# Antibody substitutions against the neurotrypsin SRCR domain

Target, the SRCR domain of human neurotrypsin: VRLMDGENKKEGRVEVFINGQWGTICDDGWTDKDAAVICRQLGYKGPARARTMAYFGEGKGPIHVDNVKCTGNERSLADCIKQDIGRHNCRHSEDAGVICDY

Starting Fv, with heavy (HC) and light (LC) chains each numbered sequentially: VH: EVQLVQSGAEVKKPGESLKISCKGSGYTDTRVFMGWVRQMPGKGLEWMGIINPAYSVARYSPSFQGQVTISADKSISTAYLQWSSLKASDTAMYYCARVLNGPYAPDGFAYWGQGTLVTVSS VL: QSVLTQPPSVSGAPGQRVTISCTGSSSDIEDDDEVHWYQQLPGTAPKLLIYGNDKRPSGVPDRFSGSKSGTSASLAITGLQSEDEADYYCQSYIQGVDEQVFGGGTKLTVL

This is the structural model for those sequences.
């Protein structure tokens, strides 16, 4: 997991490495609970905020996951409910982001 | 200072088309989202939709999906609200509003235009 | 249609405290959804009064306060003044679908 195109390292578009490629997460169902899990996975301990509608710009490559639904208590994105890899009807104008430790 | 300046009042007949505008200024963050809000005479506020003008990505209230078109021209910092065929029930005040950018988003609509009165009558 | 429920009107005498409620279903206001409040003076555009449940923008007097518990939010106005006579709207942002929902509005009358 990495954050891209933020103004600092604590924020950005969420990208995940799956099947040998960096890709993005679609913002369908994307909430602060999901942001909290991403930020915790990256080692941040403060408040987390979700961003949608390509707030941090459009990514490139595949859109790996959609409809991420974390409870907020998971240690990583891998533990959250989500659609199967590559299942989506999204465009990169729907790429999800986070703001950590704000 | 942040300003949102809307196009002037309109008097139209049913069936005519209309495109009203909202021009923003006074901010440097290019991640500015713009919303449209309707207020019918004597009634409350109704959210119509929001747009990320950088990528022309709009989302609509279910009540307005398919009823209007929200668009933007980022080169002139302007958002638009458009009808293809006006109805008398479209008579209302229409506000544009800007969402606060920053760590406290979604922070609601911190900046509002002055409103555009649209009157549709035969 | 999902609309946040507010009382249609409230009133109070100068100096008194009034509260305005904002109630939604779990789909309109959840624990993580933030509630914002707007004041609309007669003949003017709305103004952001409270954001993020309980925060005041610069320039809003501290006699205005907000709170949220579960699916219900509240705006409190203490030390009521005649210039507080306005319409007040709550608004919730529904995460996941990027939808905004306004309350029906409350007309505050200062007696």
């Amino acid at each position: 997991v990495r954050l891209m195109d933020g103004e600092n390292k604590k924020e950005g578009r969420v990208e995940v490495f799956i099947n040998g490629q960096w890709g993005t997460i679609c913002d369908d169902g994307w909430t602060d609970k999901d942001a909290a899990v991403i930020c915790r996975q990256l080692g941040y301990k403060g408040p987390a905020r979700a961003r949608t509608m390509a707030y941090f710009g459009e990514g490139k490559g595949p859109i790996h996951v959609d409809n991420v639904k974390c409870t907020g208590n998971e240690r990583s994105l891998a533990d959250c409910i989500k659609q199967d890899i590559g299942r989506h009807n999204c465009r990169h104008s729907e790429d999800a982001g986070v703001i950590c430790d704000y | 200072e942040v300003q949102l300046v809307q196009s002037g009042a309109e008097v139209k007949k049913p069936g005519e088309s209309l495109k009203i505008s909202c021009k923003g200024s006074g901010y440097t963050d290019t991640r500015v989202f713009m919303g449209w809000v309707r207020q019918m005479p004597g009634k409350g506020l109704e959210w119509m939709g929001i747009i990320n003008p950088a990528y022309s990505v709009a989302r609509y209230s279910p009540s307005f999906q398919g009823q209007v078109t929200i668009s933007a021209d980022k080169s002139i910092s302007t958002a638009y609200l458009q009808w293809s065929s006006l109805k008398a029930s479209d008579t209302a005040m229409y506000y544009c509003a800007r969402v606060l950018n920053g760590p406290y988003a979604p922070d609601g609509f911190a900046y509002w235009g002055q409103g555009t009165l649209v009157t549709v009558s035969s | 249609q999902s609309v946040l429920t507010q009382p249609p009107s409230v009133s109070g005498a100068p100096g008194q405290r009034v509260t305005i409620s904002c109630t939604g279903s779990s789909s309109d206001i959840e624990d993580d959804d933030e509630v914002h409040w707007y004041q609309q003076l007669p003949g003017t555009a709305p103004k952001l009064l409270i954001y993020g449940n309980d925060k005041r923008p610069s320039g809003v007097p501290d006699r205005f306060s907000g709170s949220k518990s579960g699916t219900s939010a509240s705006l409190a106005i203490t030390g009521l003044q005649s210039e507080d006579e306005a319409d007040y709207y709550c608004q919730s942002y529904i995460q996941g679908v990027d939808e905004q929902v306004f309350g029906g509005g409350t007309k505050l009358t200062v007696l």

All structures here were computed, so every effect on binding is a prediction rather than a measurement.

## Variant 1

HC p.Tyr104Val came with LC p.Glu34Asp and p.Tyr93Lys. The original residues, respectively, rested on target Tyr102, formed a salt bridge with target Arg49 and grazed target Thr52. The variant was predicted to bind more tightly and became the working design.

Those contacts all survived, while HC Pro106 met target Arg49 and LC Glu30 paired with target Lys33. The shorter side chains at 104 and 34 may have let the loops settle closer, though no substitution was tested alone.

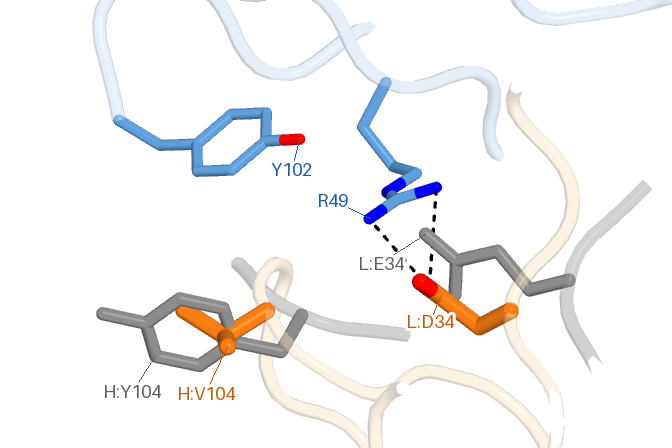
HC p.Tyr104Val and LC p.Glu34Asp near target Arg49 and Tyr102, with old side chains gray, new ones orange and target residues blue. These views use one predicted model apiece and draw its polar contacts as dashes; the description keeps to bonds found in a majority of the models.

## Variant 2

HC p.Val57Ser, p.Gly102Asp and p.Pro106Ala replaced a valine against target Met53 and Ser93, a glycine whose backbone bonded to target Arg51, and the proline on target Arg49. Predicted binding was essentially unchanged, and the working design stood.

Ser57 added a hydrogen bond to the target Ser93 backbone, but Asp102 lost the glycine's bond. Gains and losses may have cancelled.

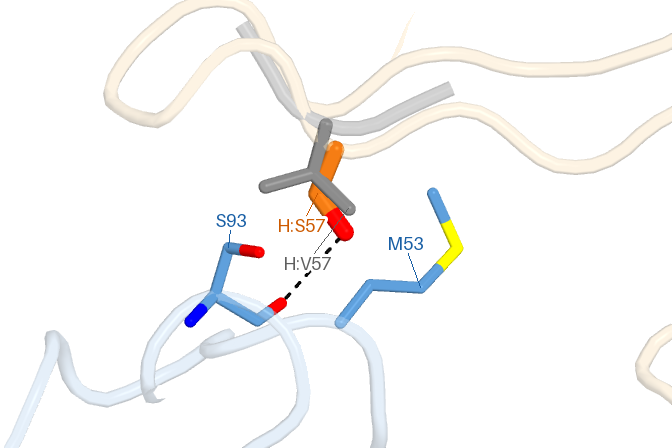
HC p.Val57Ser beside target Met53 and Ser93.

## Variant 3

This variant combined HC p.Asn52Val and p.Pro103Tyr with LC p.Asp32Gln and p.Gly96Gln. HC Asn52 had hydrogen-bonded to the backbone of target Met53 and Ala54, and HC Pro103 had contacted target Arg49, Ile99 and Tyr102. LC Asp32 lay near target Asp32, and LC Gly96 shared a backbone hydrogen bond with target Gly29.

It was predicted to bind far more weakly and was dropped. No reliable docking emerged, so new contacts could not be read. Valine's inability to replace the asparagine's hydrogen bonds is one possible cause.

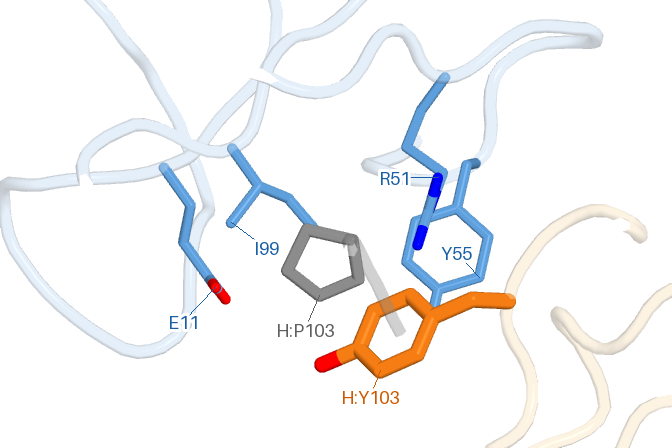
HC p.Pro103Tyr near target Arg51, Tyr55 and Ile99, with the earlier binder superimposed on the variant's pose.

## Variant 4

HC p.Arg31Tyr and p.Phe33Leu accompanied HC p.Pro106Ala. Arg31 had paired with target Glu11, bonded to the target Asp5 backbone and leaned on target Tyr55 and Phe56. Phe33 covered target Met53 and Tyr55, and Pro106 met target Arg49. Predicted to bind more weakly, the variant was set aside.

Tyr31 kept target Tyr55 and bonded to the target Thr52 backbone, Leu33 made no lasting contact, and Ala106 still reached Arg49. Losing the charge at 31, the ring at 33, or both probably mattered.

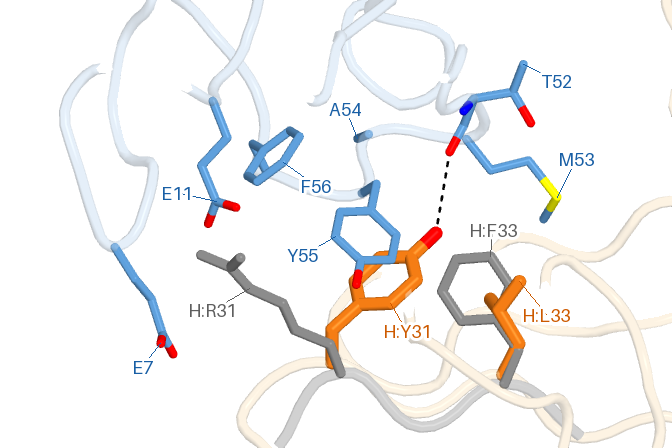
HC p.Arg31Tyr and p.Phe33Leu near target Glu11, Met53, Tyr55 and Phe56.

## Variant 5

HC p.Phe33Asn removed the ring over target Met53 and Tyr55. Alongside it, LC p.Gln95Leu, p.Gly96Pro and p.Asp98Ser replaced hydrogen-bond partners of target Asp32, Gly29 and Thr52, respectively. The modelled binding was much weaker, and nothing was kept.

The antibody could not be placed with confidence. Leucine's side chain cannot hydrogen-bond and proline constrains the backbone, so the light chain's polar contacts may have failed along with the aromatic packing.

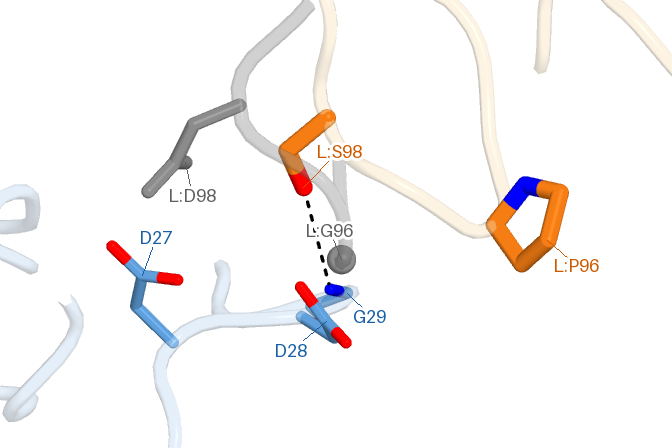
LC p.Asp98Ser and p.Gly96Pro near target Asp27, Asp28 and Gly29, with the earlier binder superimposed on the variant's pose.

## Variant 6

HC p.Asn101Ile altered a residue whose backbone bonded to target Arg51 and Tyr55, and LC p.Gly96Tyr altered the partner of target Gly29. Predicted affinity hardly moved, leaving the working design in place.

Ile101 preserved the backbone bonds, which need no particular side chain. Tyr96 traded its bond to Gly29 for packing, suggesting that glycine was not essential there.

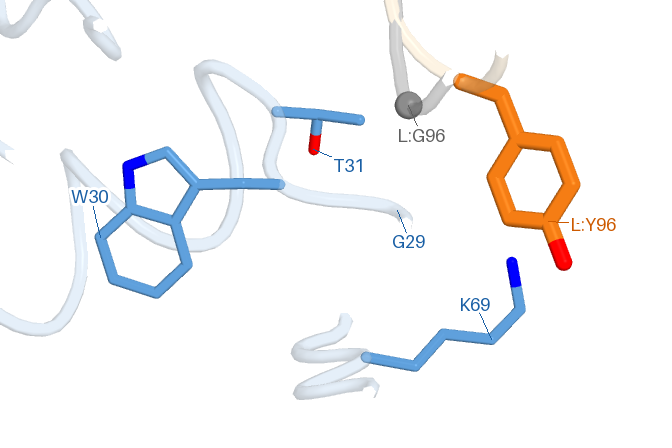
LC p.Gly96Tyr beside target Gly29, Trp30 and Thr31.

## Variant 7

The heavy chain received p.Val57Thr, p.Ala58Thr, p.Asn101Asp and p.Pro106Ala. Val57 had touched target Met53 and Ser93, Ala58 skimmed Met53, and the others engaged target Arg49, Arg51 and Tyr55. The variant was predicted to bind about as well and was not adopted.

Thr57 bonded to the target Ser93 backbone and Asp101 to target Tyr55. The backbone bonds at 101 disappeared, however, and LC Gln95 released target Asp32, perhaps offsetting any gain.

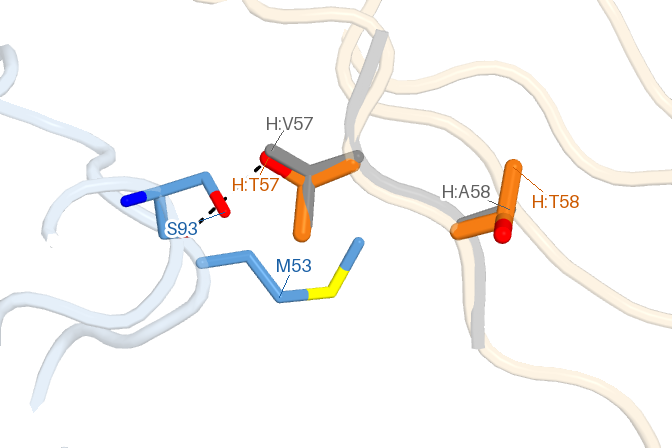
HC p.Val57Thr and p.Ala58Thr beside target Met53 and Ser93.

## Variant 8

HC p.Val57Thr, at the contact with target Met53 and Ser93, was paired with HC p.Ala105Tyr, where alanine had no stable partner. The prediction stayed level, so neither was retained.

Thr57 hydrogen-bonded to Ser93 but left Met53, apparently an even trade. Tyr105 found nothing to hold.

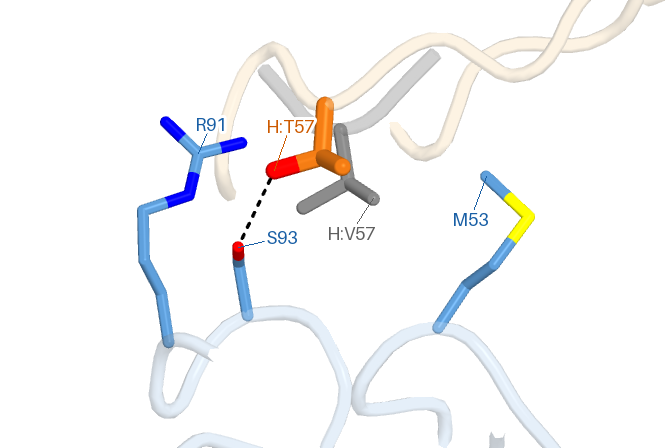
HC p.Val57Thr near target Met53, Arg91 and Ser93.

## Variant 9

Here HC p.Val57Thr and p.Asn101Asp joined LC p.Gly96Val. The valine had contacted target Met53 and Ser93, the asparagine target Arg51 and Tyr55, and the glycine target Gly29. Computed binding was similar, and the working design remained.

Thr57 bonded to Ser93, Asp101 disengaged, and Val96 only brushed target Gly29 and Thr31. The contacts do not explain why these losses cost so little.

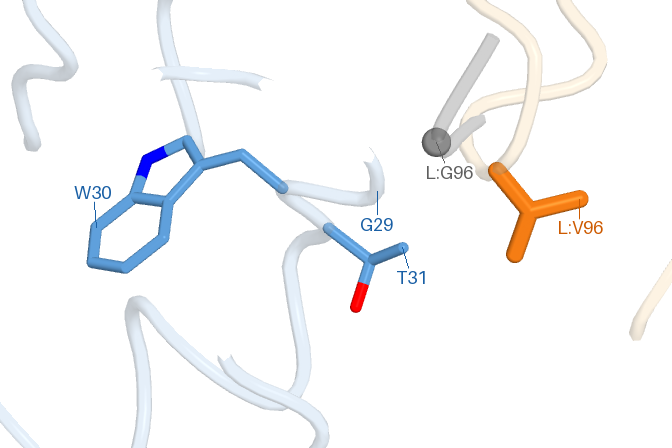
LC p.Gly96Val beside target Gly29, Trp30 and Thr31.

## Variant 10

HC p.Phe33Leu, p.Tyr55Lys and p.Val57His came next. Phe33 and Val57 had both pressed on target Met53, while HC Tyr55 lay over target Gly57 and Glu58. This combination was predicted to bind far more weakly and was discarded.

Leu33 lost its hold, Lys55 retained only Glu58, and His57 contacted target Ser93 and Glu94. Uncovering the hydrophobic Met53 side chain plausibly contributed.

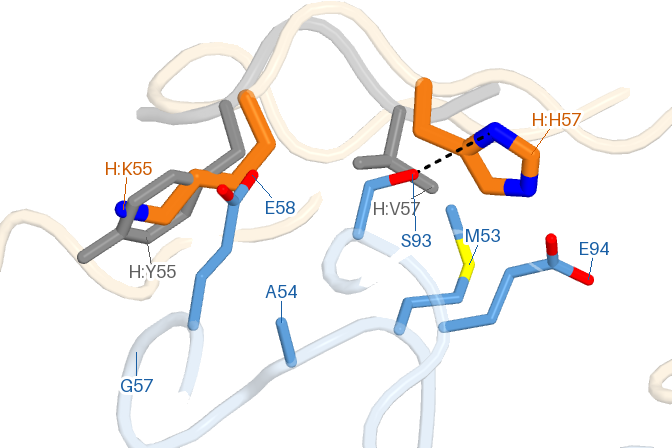
HC p.Tyr55Lys and p.Val57His near target Met53, Glu58, Ser93 and Glu94.

## Variant 11

HC p.Ile51Tyr, p.Asn52Ile and p.Val57Asn all lay around target Met53, which Ile51 grazed, Asn52 held by its backbone and Val57 leaned against. Much weaker binding was predicted, so the variant went no further.

Its position on the target was too uncertain to interpret. As in variant 3, Asn52 had become hydrophobic, which implicates its hydrogen bonds without isolating them.

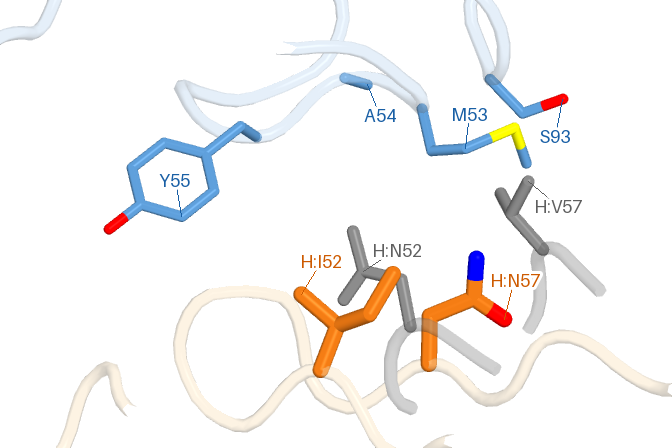
HC p.Asn52Ile and p.Val57Asn near target Met53, Ala54 and Ser93, with the earlier binder superimposed on the variant's pose.

## Variant 12

HC p.Val57Thr returned to the contact with target Met53 and Ser93, now with LC p.Val97Thr, at a position lacking a regular partner. Expected affinity was about the same, and neither was carried forward.

Thr57 kept Met53 and bonded to the side chain and backbone of Ser93, while Thr97 stayed free. Polar bonds to Ser93 again brought no net benefit, perhaps because they merely replaced bonds to water.

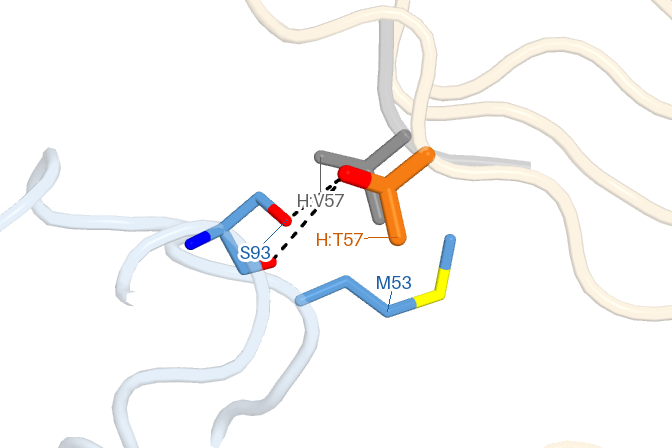
HC p.Val57Thr beside target Met53 and Ser93.

## Variant 13

HC p.Arg31Ile and p.Arg59Lys replaced arginines that formed salt bridges, the former with target Glu11 and the latter with target Asp27 and Glu94. The variant was predicted to bind more weakly and was left behind.

Ile31 touched only target Tyr55, and Lys59 kept target Asp27 and Met53 but lost Glu94. Arginine's long reach and broad charged tip probably suit these acidic patches better.

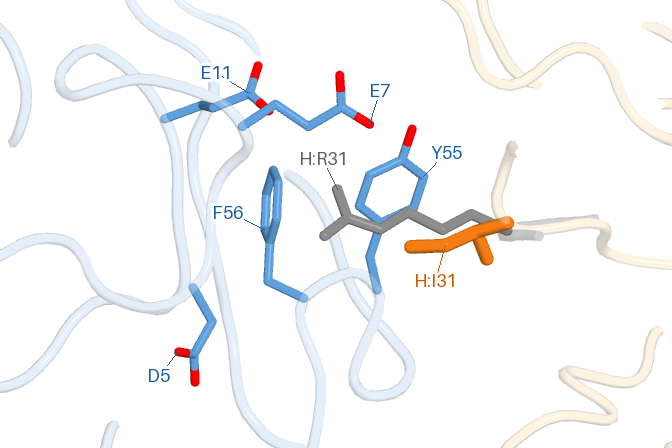
HC p.Arg31Ile near target Asp5, Glu7, Glu11 and Tyr55.

## Variant 14

HC p.Phe33Asn and p.Val57Ala shrank side chains that rested on target Met53 and, respectively, target Tyr55 and Ser93. Predicted binding weakened, and the working design was retained.

Both replacements made only glancing contact, and HC Arg31 slipped off target Asp5 and Phe56. Reduced packing around Met53 was again a likely cause.

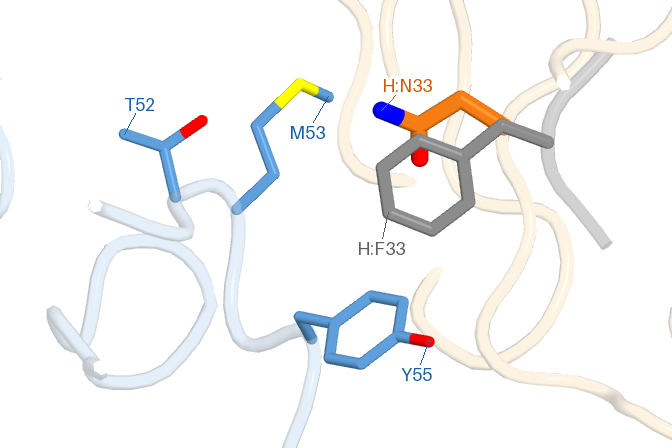
HC p.Phe33Asn near target Thr52, Met53 and Tyr55.

## Variant 15

HC p.Ala58Thr and p.Val99Asn changed an alanine that skimmed target Met53 and a valine with no persistent contact. The pair was predicted to bind more tightly and entered the working design.

Thr58 still only skimmed Met53, Asn99 just reached target Arg51, and HC Gly102 lost its bond to that arginine, so the contacts leave the gain unexplained. Thr58 had also appeared in the neutral variant 7, which hints at Asn99 without proving its role.

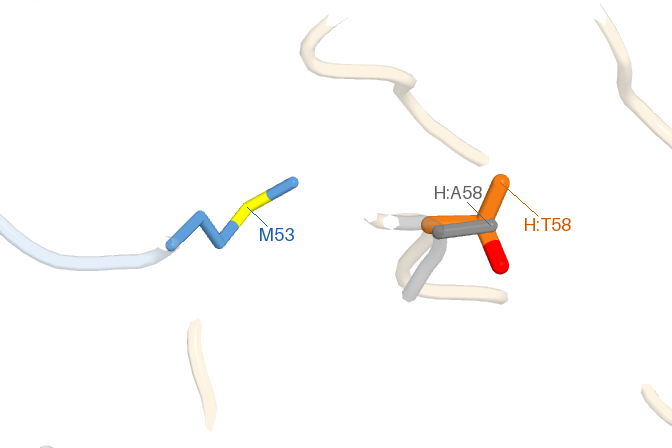
HC p.Ala58Thr beside target Met53.

## Variant 16

HC p.Thr30Lys came with HC p.Asn101Asp, p.Ala105Tyr and p.Pro106Ala. Thr30 had no stable partner, Asn101 now only brushed target Tyr55, and Ala105 grazed target Arg49, on which Pro106 rested. Predicted to bind slightly more tightly, this became the working design.

Lys30 formed a salt bridge with target Glu7, and HC Arg31 switched to Glu7 from target Glu11. The other new residues made little contact, although the HC Gly102 backbone bonded to target Tyr55. The added charge pairing may explain the small gain.

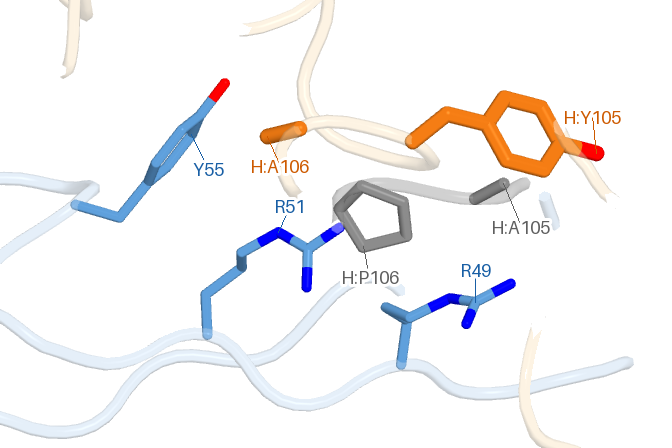
HC p.Pro106Ala and p.Ala105Tyr near target Arg49, Arg51 and Tyr55.

## Variant 17

HC p.Arg31Phe, p.Phe33Leu and p.Asp107Trp replaced the arginine paired with target Glu7, the ring on target Met53 and Tyr55, and an unengaged aspartate. The variant was predicted to bind far more weakly and was rejected.

Phe31 packed against target Glu7, Tyr55 and Phe56 without the arginine's polar bonds. Leu33 lost Met53, and Trp107 scarcely reached the target. Added aromatic bulk apparently could not make up for these losses.

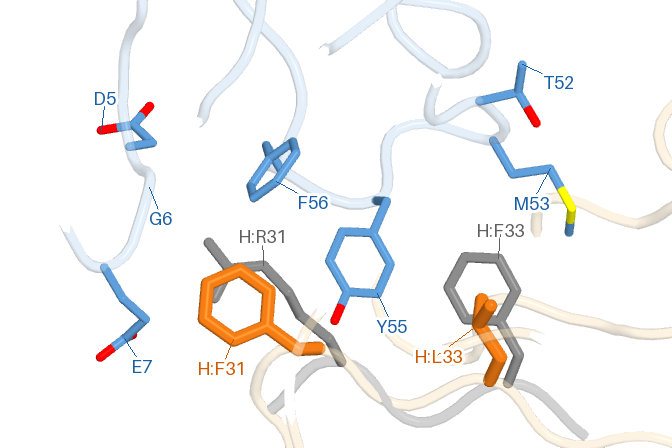
HC p.Arg31Phe and p.Phe33Leu near target Glu7, Met53, Tyr55 and Phe56.

## What the target wants from a binder

The best design was variant 16, which also carried the substitutions of variants 1 and 15 and was predicted to bind far more tightly than the starting Fv.

Final sequence: VH: EVQLVQSGAEVKKPGESLKISCKGSGYTDKRVFMGWVRQMPGKGLEWMGIINPAYSVTRYSPSFQGQVTISADKSISTAYLQWSSLKASDTAMYYCARNLDGPVYADGFAYWGQGTLVTVSS VL: QSVLTQPPSVSGAPGQRVTISCTGSSSDIEDDDDVHWYQQLPGTAPKLLIYGNDKRPSGVPDRFSGSKSGTSASLAITGLQSEDEADYYCQSKIQGVDEQVFGGGTKLTVL

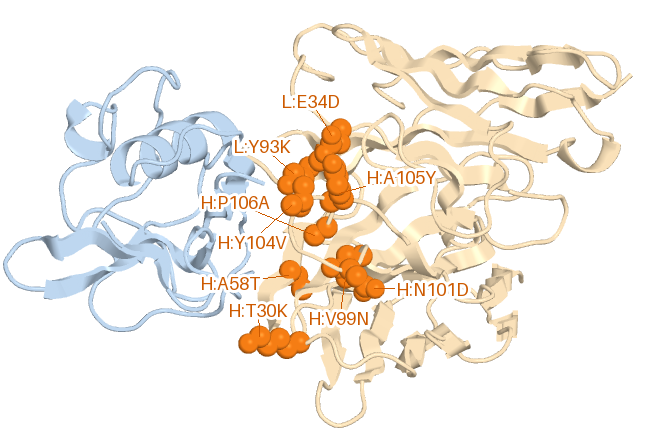
The final complex, with the target pale blue, the binder pale orange and side chains that differ from the start as orange spheres.

The predictions favor a binder that surrounds target Met53 and its neighbours, with aromatic rings at HC 33 and 55, hydrophobic packing from HC Ile50, and HC Asn52 hydrogen-bonding to the target backbone. Around this core they favor complementary charges: HC Arg31 and perhaps Lys30 toward target Glu7, HC Arg59 toward target Asp27, and an acid at LC 34 toward target Arg49. The backbone of HC 102 to 104 engages target Arg49, Arg51 and Tyr55, while polar LC Gln95 and Asp98 engage target Asp32 and Thr52.

HC 57 tolerated valine, serine or threonine, and HC 101, 105 and 106 and LC 96 also accepted changes. Because substitutions always came in groups, individual effects remain inferences. Still, every variant that replaced HC Arg31, Phe33 or Asn52 was predicted to bind more weakly, so the models argue against giving up that charge, that ring or that amide.